A minibinder on the W45 face of a YfbU-like protein

W45 was the only tryptophan in the target's binding site, and it sat beside V66 on a helical surface that the binder approached with a loop. The target was a YfbU-like protein from Comamonadaceae. Nearby, its helices offered D70, F74 and E77, and its loops supplied two further features: R124 with F125, and the stretch from L157 to P162, with L159 prominent within it. The site therefore mixed greasy patches with charges of both signs.

The complexes described here were modelled, and each rise or fall in affinity reflects how a structure prediction model rated the variant's interface; nothing was measured.

Target sequence: MKLSSPERLILSMLASLHERLDIESETAKLISEAIHTDNTWALTWALPGIVGERVEEDPKEVTDVVNYLDMWSFVEEGVKALLPEVRTELEATVQRPTSFPGFDGNNEAEHLSIAYFLVGPLKRFQSFAGRDLNSHYPTLHRYAAMYAVFEPMRQHLGLRRPLIREELTRILSV

Starting minibinder, 79 residues: MSRRRRRRYRRIARRFLEETGGQPDAPHNARELYREYEDDPEAVKEILEEILEIIREDEEFQEGYLTEDQVEAFIEELE

This is the structural model for those sequences.
Amino acid sequence: MKLSSPERLILSMLASLHERLDIESETAKLISEAIHTDNTWALTWALPGIVGERVEEDPKEVTDVVNYLDMWSFVEEGVKALLPEVRTELEATVQRPTSFPGFDGNNEAEHLSIAYFLVGPLKRFQSFAGRDLNSHYPTLHRYAAMYAVFEPMRQHLGLRRPLIREELTRILSV
Amino acid sequence: MSRRRRRRYRRIARRFLEETGGQPDAPHNARELYREYEDDPEAVKEILEEILEIIREDEEFQEGYLTEDQVEAFIEELE
Repeated sequence: MKLSSPERLILSMLASLHERLDIESETAKLISEAIHTDNTWALTWALPGIVGERVEEDPKEVTDVVNYLDMWSFVEEGVKALLPEVRTELEATVQRPTSFPGFDGNNEAEHLSIAYFLVGPLKRFQSFAGRDLNSHYPTLHRYAAMYAVFEPMRQHLGLRRPLIREELTRILSV
Repeated sequence: MSRRRRRRYRRIARRFLEETGGQPDAPHNARELYREYEDDPEAVKEILEEILEIIREDEEFQEGYLTEDQVEAFIEELE
């Protein structure tokens, strides 16, 4: 959802009024946070009965962050499921982080903002809740390369199959 | 089979589709739904069957990120 400057001003003033009056305060807080952090795409997700579903496609950056968080959730779970000695060998082989590093607050601020909004206000991907999601270094090229390996695996993982050591090594070695 | 249990599962299924209604994280949320009921795999399968039925009845959900074919594959995985 794209909002014009007058629309942002009107919604911000209405949200502030609702919060002061304690009327629909959780919705008003969500609207205010979406405007202030430039995450107005989230209003379609959180308020489908009000704004109508599927009015516009999500921004590419939103889809990318969702895909990377989904991938990293599988990677972290797969690594945690390994026997300790297998995990040590994997870490020595790949020599890269096996936990989600986040997005770079300096060069990937839009992706970082989206990730925080998904996990915080929208309550998505809760396994990443409460973490510092700032990697402090560029990540997007690496995550795209990892995702190119992960994507064909994803359709075979279904509801319950974890990534195995070979799959983890392939994703993490890019 | 309990009519009361089926009504409960249908409410869970409809809430799931409404909350994830065509958002790109729907497959991830389906996995989280499975985990919520992992102690009762038959419950998950019945909820997925209600999800499939709702998708078939309501064209709004047929073009989303959770397709009829995917839900059928999930149910088949649990058989």

In the starting design, the binder's loop residues Q23, P24 and D25 covered W45, and D25 also formed a salt bridge with the target's R124. Helix 2 supplied H28, R31, Y34 and R35, facing D70, F74, E77 and L159. Helix 4 supplied F74, E77 and L78, facing the 157–162 loop. Both chains have an F74 and an E77, so the owner is stated throughout. Each variant was compared with the incumbent, the best design up to that point.

1. The first variant combined H28L + E63I + L78Y, on helix 2, a loop and helix 4 of the binder. Predicted affinity decreased greatly, and the starting design remained the incumbent. H28 had hydrogen-bonded to the target's D70 and rested against F125, while L78 had covered L159; E63 had only grazed R54. The model did not place the altered side chains reliably, so the new contacts could not be read, nor the loss assigned to any one change.

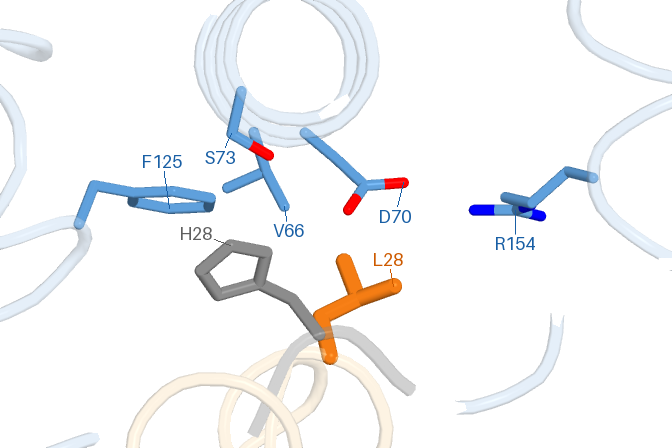
Close-up of H28L, with the old side chain in gray, the new one in orange and target residues V66, D70, S73, F125 and R154 in blue. Dashes in these pictures mark polar contacts in a single prediction; the description keeps to bonds found in a majority of the models.

2. The next variant carried a single change on helix 4, E77I. It brought a large decrease in predicted affinity, and the incumbent stayed. The binder's E77 had made a salt bridge with the target's R160, a side-chain hydrogen bond to the backbone of L159 and a backbone hydrogen bond to R160. I77 kept only faint contact with H156, L157 and G158, and L78 lost its packing on L159. Isoleucine has no charge to offer an arginine, which probably accounts for much of the loss.

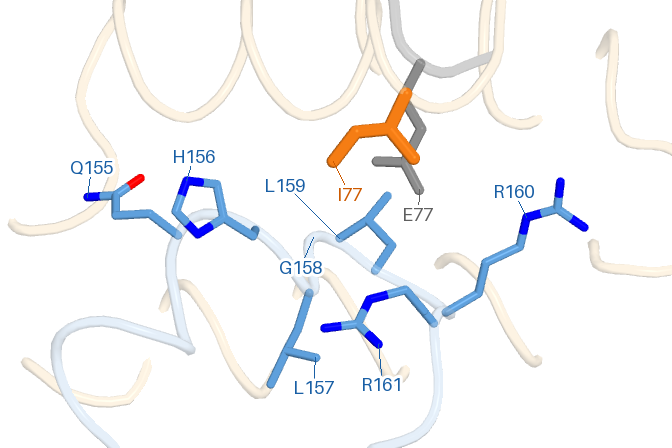
Close-up of E77I, with target residues Q155 to R161 drawn.

3. Three helix 4 changes were then joined, F74L + E77V + L78M. Predicted affinity again fell a long way, leaving the incumbent in place. L74 still touched the target's L159 but no longer G158, whereas V77 and M78 held no lasting contact. A hydrogen bond from Q23 to the backbone of W45 appeared, and the one from the backbone of E19 to R124 disappeared. Valine, like isoleucine, cannot pair with R160, a likely contributor, although the three changes were not separated here.

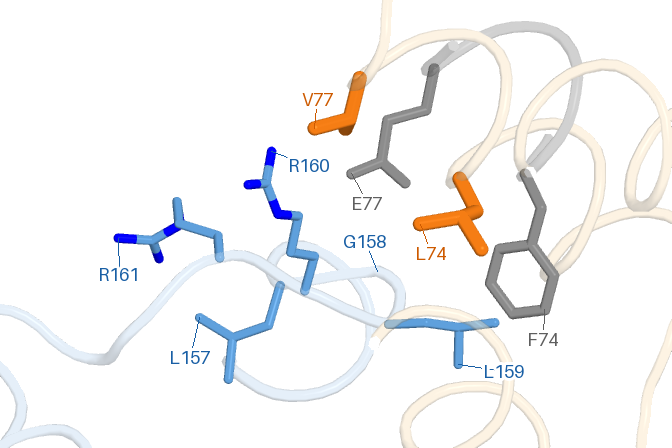
Close-up of E77V and F74L, with target residues L157 to R161 drawn.

4. On helix 2, R31K exchanged one basic side chain for another. Predicted affinity stayed essentially level, so the change was not carried forward. R31 had packed against the target's F74 and L159 and paired with its E77; K31 kept F74 and the salt bridge but gave up L159. The retained positive charge plausibly explains the small effect.

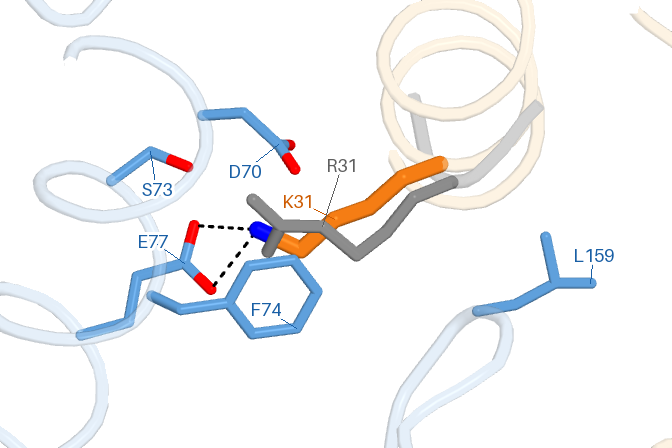
Close-up of R31K, with target residues D70, S73, F74, E77 and L159 drawn.

5. This variant joined D25N + E60F in the loops to F74A on helix 4. Its predicted affinity decreased greatly, and the incumbent was kept. D25 had lain against W45, R124 and F125 and formed the salt bridge with R124; E60 had sat near the target's E53, a like charge; the binder's F74 had covered G158 and L159. No trustworthy placement was obtained for the new side chains. Asparagine lacks aspartate's charge and alanine is much smaller than phenylalanine, but the share owed to each change remained unknown.

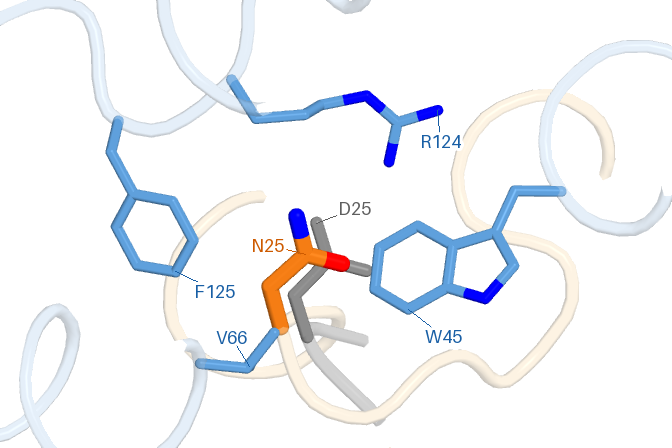
Close-up of D25N, with target residues W45, V66, R124 and F125 drawn.

6. H28L was next modelled alone. Predicted affinity dropped by a large margin, and the incumbent stood. L28 packed against F74 and F125 of the target, so greasy contact was not lacking, but the hydrogen bond to D70 was gone and D25 no longer packed on R124. The likely reason is that leucine left the acidic D70 without a polar partner.

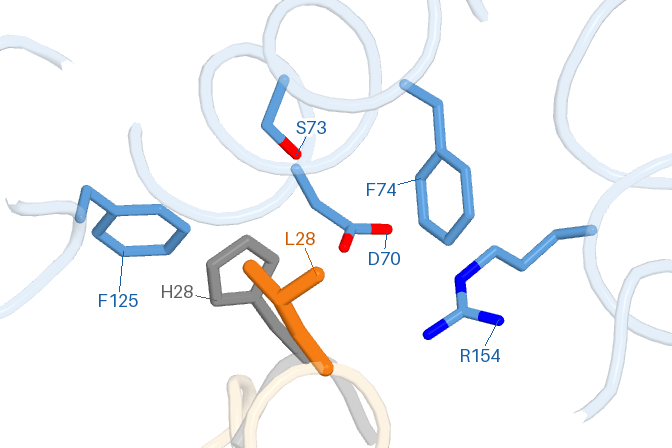
Close-up of H28L, with target residues D70, S73, F74, F125 and R154 drawn.

7. At binder position 74, the change F74Y added a hydroxyl to the aromatic ring. Predicted affinity increased clearly, and this variant became the new incumbent. Y74 lay on G158 and L159 just as F74 had, while the neighboring E77 of the binder gained packing on G158. Tyrosine preserved the aromatic surface, but the listed contacts gave no hydrogen bond for its hydroxyl, so the source of the gain stayed partly open.

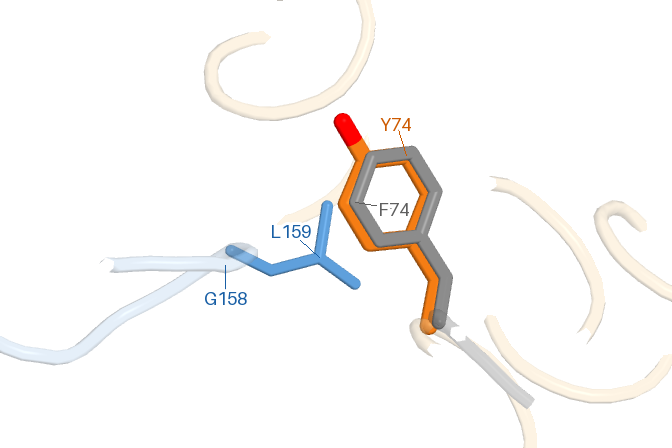
Close-up of F74Y, with target residues G158 and L159 drawn.

8. The following variant joined R35V + E77Q + L78A. Predicted affinity decreased greatly, and the F74Y design remained the incumbent. V35 lost the salt bridge that R35 had made with the target's E77, and A78 lost the cover over L159. Q77 kept a side-chain hydrogen bond, now to the backbone of G158, but not the salt bridge with R160. Loss of charge at two positions probably mattered, though the contributions could not be divided.

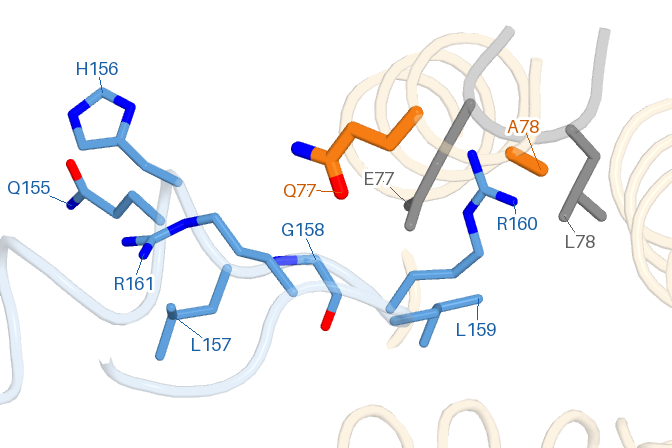
Close-up of E77Q and L78A, with target residues Q155 to R161 drawn.

9. N29Q lengthened a polar side chain on helix 2. There was next to no shift in predicted affinity, and the incumbent was retained. N29 had only skimmed R124, and Q29 did little more, reaching the edge of F125. R31 gained hydrogen bonds to the backbones of L157 and G158, yet these brought no visible benefit. Such a peripheral position probably had little influence.

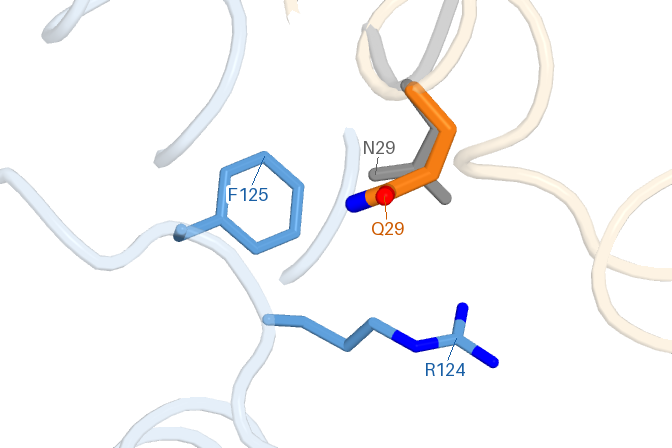
Close-up of N29Q, with target residues R124 and F125 drawn.

10. P27K placed a lysine near the start of helix 2. Predicted affinity was practically unchanged, and the incumbent held. Both P27 and K27 made only marginal contact with the target's R154, while L78 picked up packing on R160. Little was at stake at this edge, which fits the flat result.

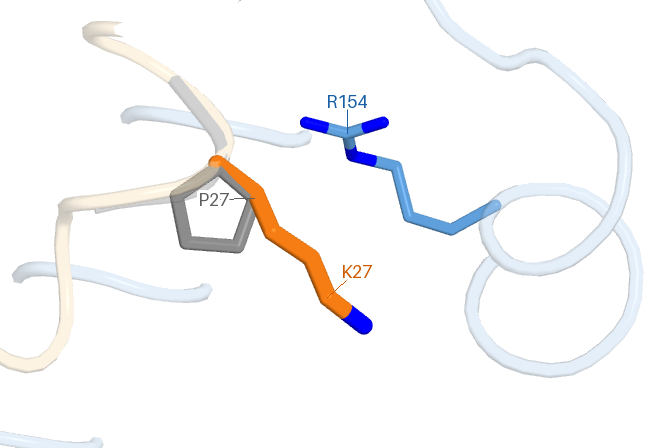
Close-up of P27K, with target residue R154 drawn.

11. E18K + D25H + Y34W came together in one variant. A large decrease in predicted affinity followed, and the incumbent was unchanged. K18 hovered near P48 as E18 had, and W34 covered L159 and R160 as Y34 had. H25 still packed on W45 and F125 but lost both packing and salt bridge with R124, and the backbone hydrogen bond from E19 to R124 vanished too. Loss of the acid beside R124 is the plainest suspect, not a proven cause.

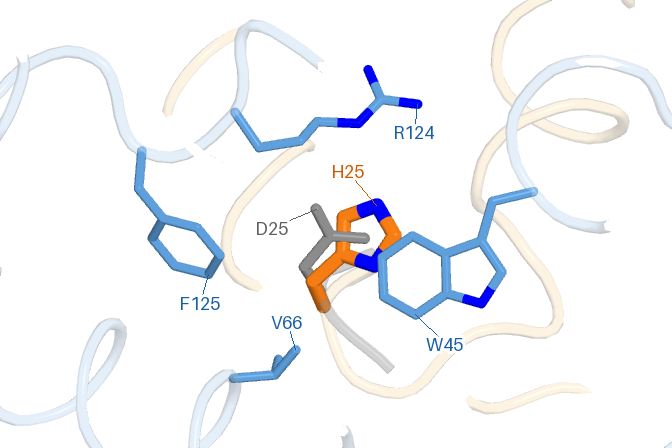
Close-up of D25H, with target residues W45, V66, R124 and F125 drawn.

12. E63R reversed the charge of a loop residue. Predicted affinity barely moved, and the incumbent stayed. Neither E63 nor R63 held a lasting contact with the target, so the distance from the interface probably explains the indifference.

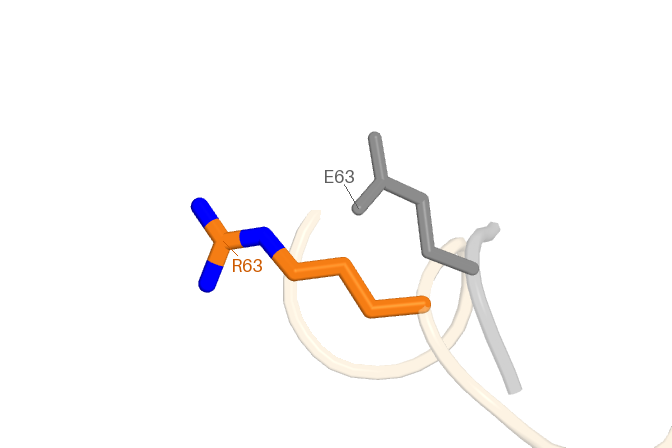
Close-up of E63R, where no target residue is close enough to be drawn.

13. Y74L removed the aromatic ring from binder position 74. Predicted affinity decreased, plainly though not drastically, and tyrosine was kept. L74 still packed on G158 and L159, and new contacts even appeared elsewhere, from Q23 to R124 and from L78 to R160. The contact list therefore does not explain the loss; the missing aromatic ring may.

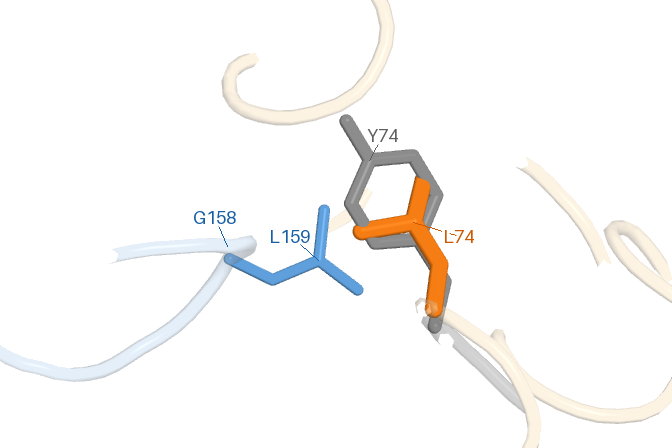
Close-up of Y74L, with target residues G158 and L159 drawn.

14. The next variant combined P27K + R35K on helix 2 with V44F on helix 3. Predicted affinity increased clearly, and all three changes were carried forward in a new incumbent. K35 kept the salt bridge with the target's E77, K27 remained marginal, and F44 packed on L159, where V44 had made no lasting contact. Y34 and R31 also gained hydrogen bonds, to R160 and to the backbone of G158. P27K alone had changed almost nothing, so the larger, greasy F44 is a reasonable candidate for the gain, but it was never separated from R35K.

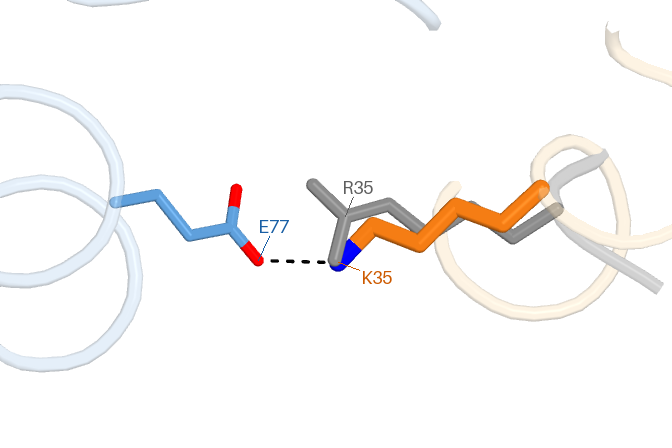
Close-up of R35K, with target residue E77 drawn.

15. R15K + G22H + E76R altered helix 1, a loop and helix 4. Predicted affinity remained about where it was, and the incumbent was kept. H22 packed on V55 of the target, whereas positions 15 and 76 had no lasting contact before or after. Y34 lost its hydrogen bond to R160, which may have offset the new packing.

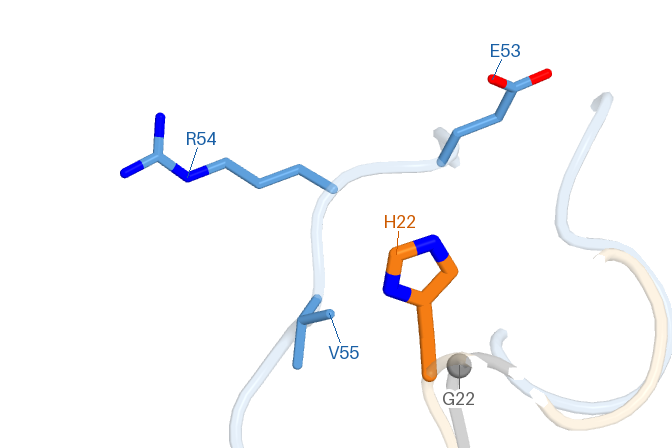
Close-up of G22H, with target residues E53, R54 and V55 drawn.

16. E49K reversed a charge on helix 3. It left predicted affinity nearly untouched, and the incumbent stood. Neither side chain held a lasting contact with the target, in keeping with so small an effect.

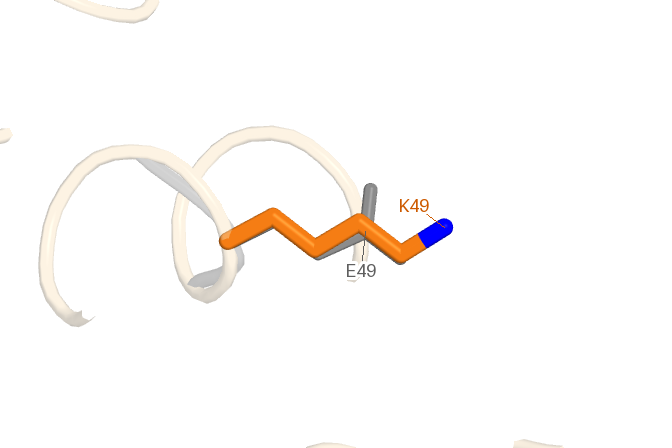
Close-up of E49K, where no target residue is close enough to be drawn.

17. R31T replaced the long basic side chain on helix 2 with a short polar one. Predicted affinity decreased clearly, and R31 was retained. In this incumbent R31 had packed on the target's F74, L159 and R160 and hydrogen-bonded to the backbones of L157, G158 and R161; T31 kept only L159. Threonine is probably too short to span those contacts.

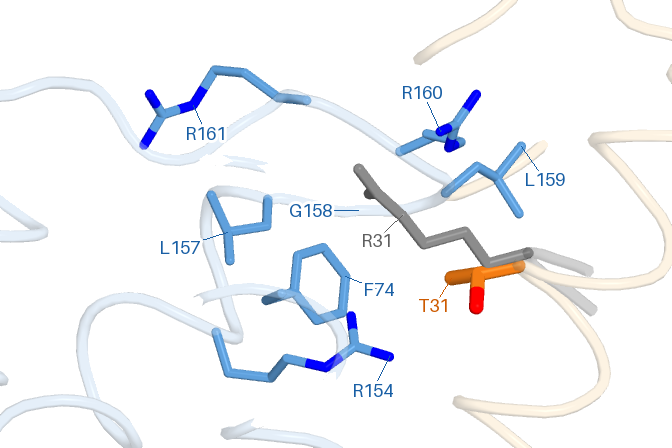
Close-up of R31T, with target residues F74, R154 and L157 to R161 drawn.

The overall best was thus the incumbent from the fourteenth variant, which differed from the start by F74Y, P27K, R35K and V44F and had a clearly higher predicted affinity.

Final design: MSRRRRRRYRRIARRFLEETGGQPDAKHNARELYKEYEDDPEAFKEILEEILEIIREDEEFQEGYLTEDQVEAYIEELE

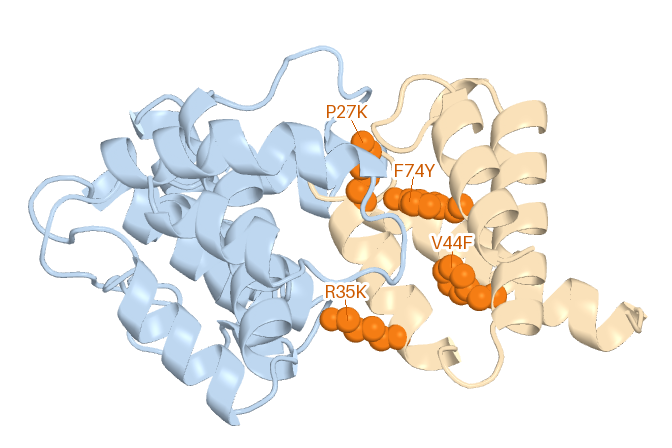
The whole final complex, with the target in pale blue, the binder in pale orange and the side chains that differ from the start as orange spheres.

For this target, the predictions favor a binder that matches charge around a greasy center. Binder position 77 calls for glutamate facing R160: isoleucine alone was very costly, and valine and glutamine fell just as far in company. Position 28 favors a polar side chain such as histidine toward D70, since leucine failed there despite good packing. Position 31 wants length and probably positive charge; lysine served about as well as arginine in the starting design, while threonine did not in the later one. At position 74 an aromatic residue is preferred, tyrosine over phenylalanine, with leucine weaker than tyrosine.

Other lessons are less certain. An acid at position 25 facing R124 looks valuable, but its replacements were only seen alongside other changes. A basic residue at 35, facing the target's E77, and a phenylalanine at 44, over L159, both belong to the best design without having been tested singly. Positions 27, 29, 49 and 63 tolerated change with little effect. What seems best avoided is swapping a charged or polar partner for a greasy side chain where the target presents D70 or R160.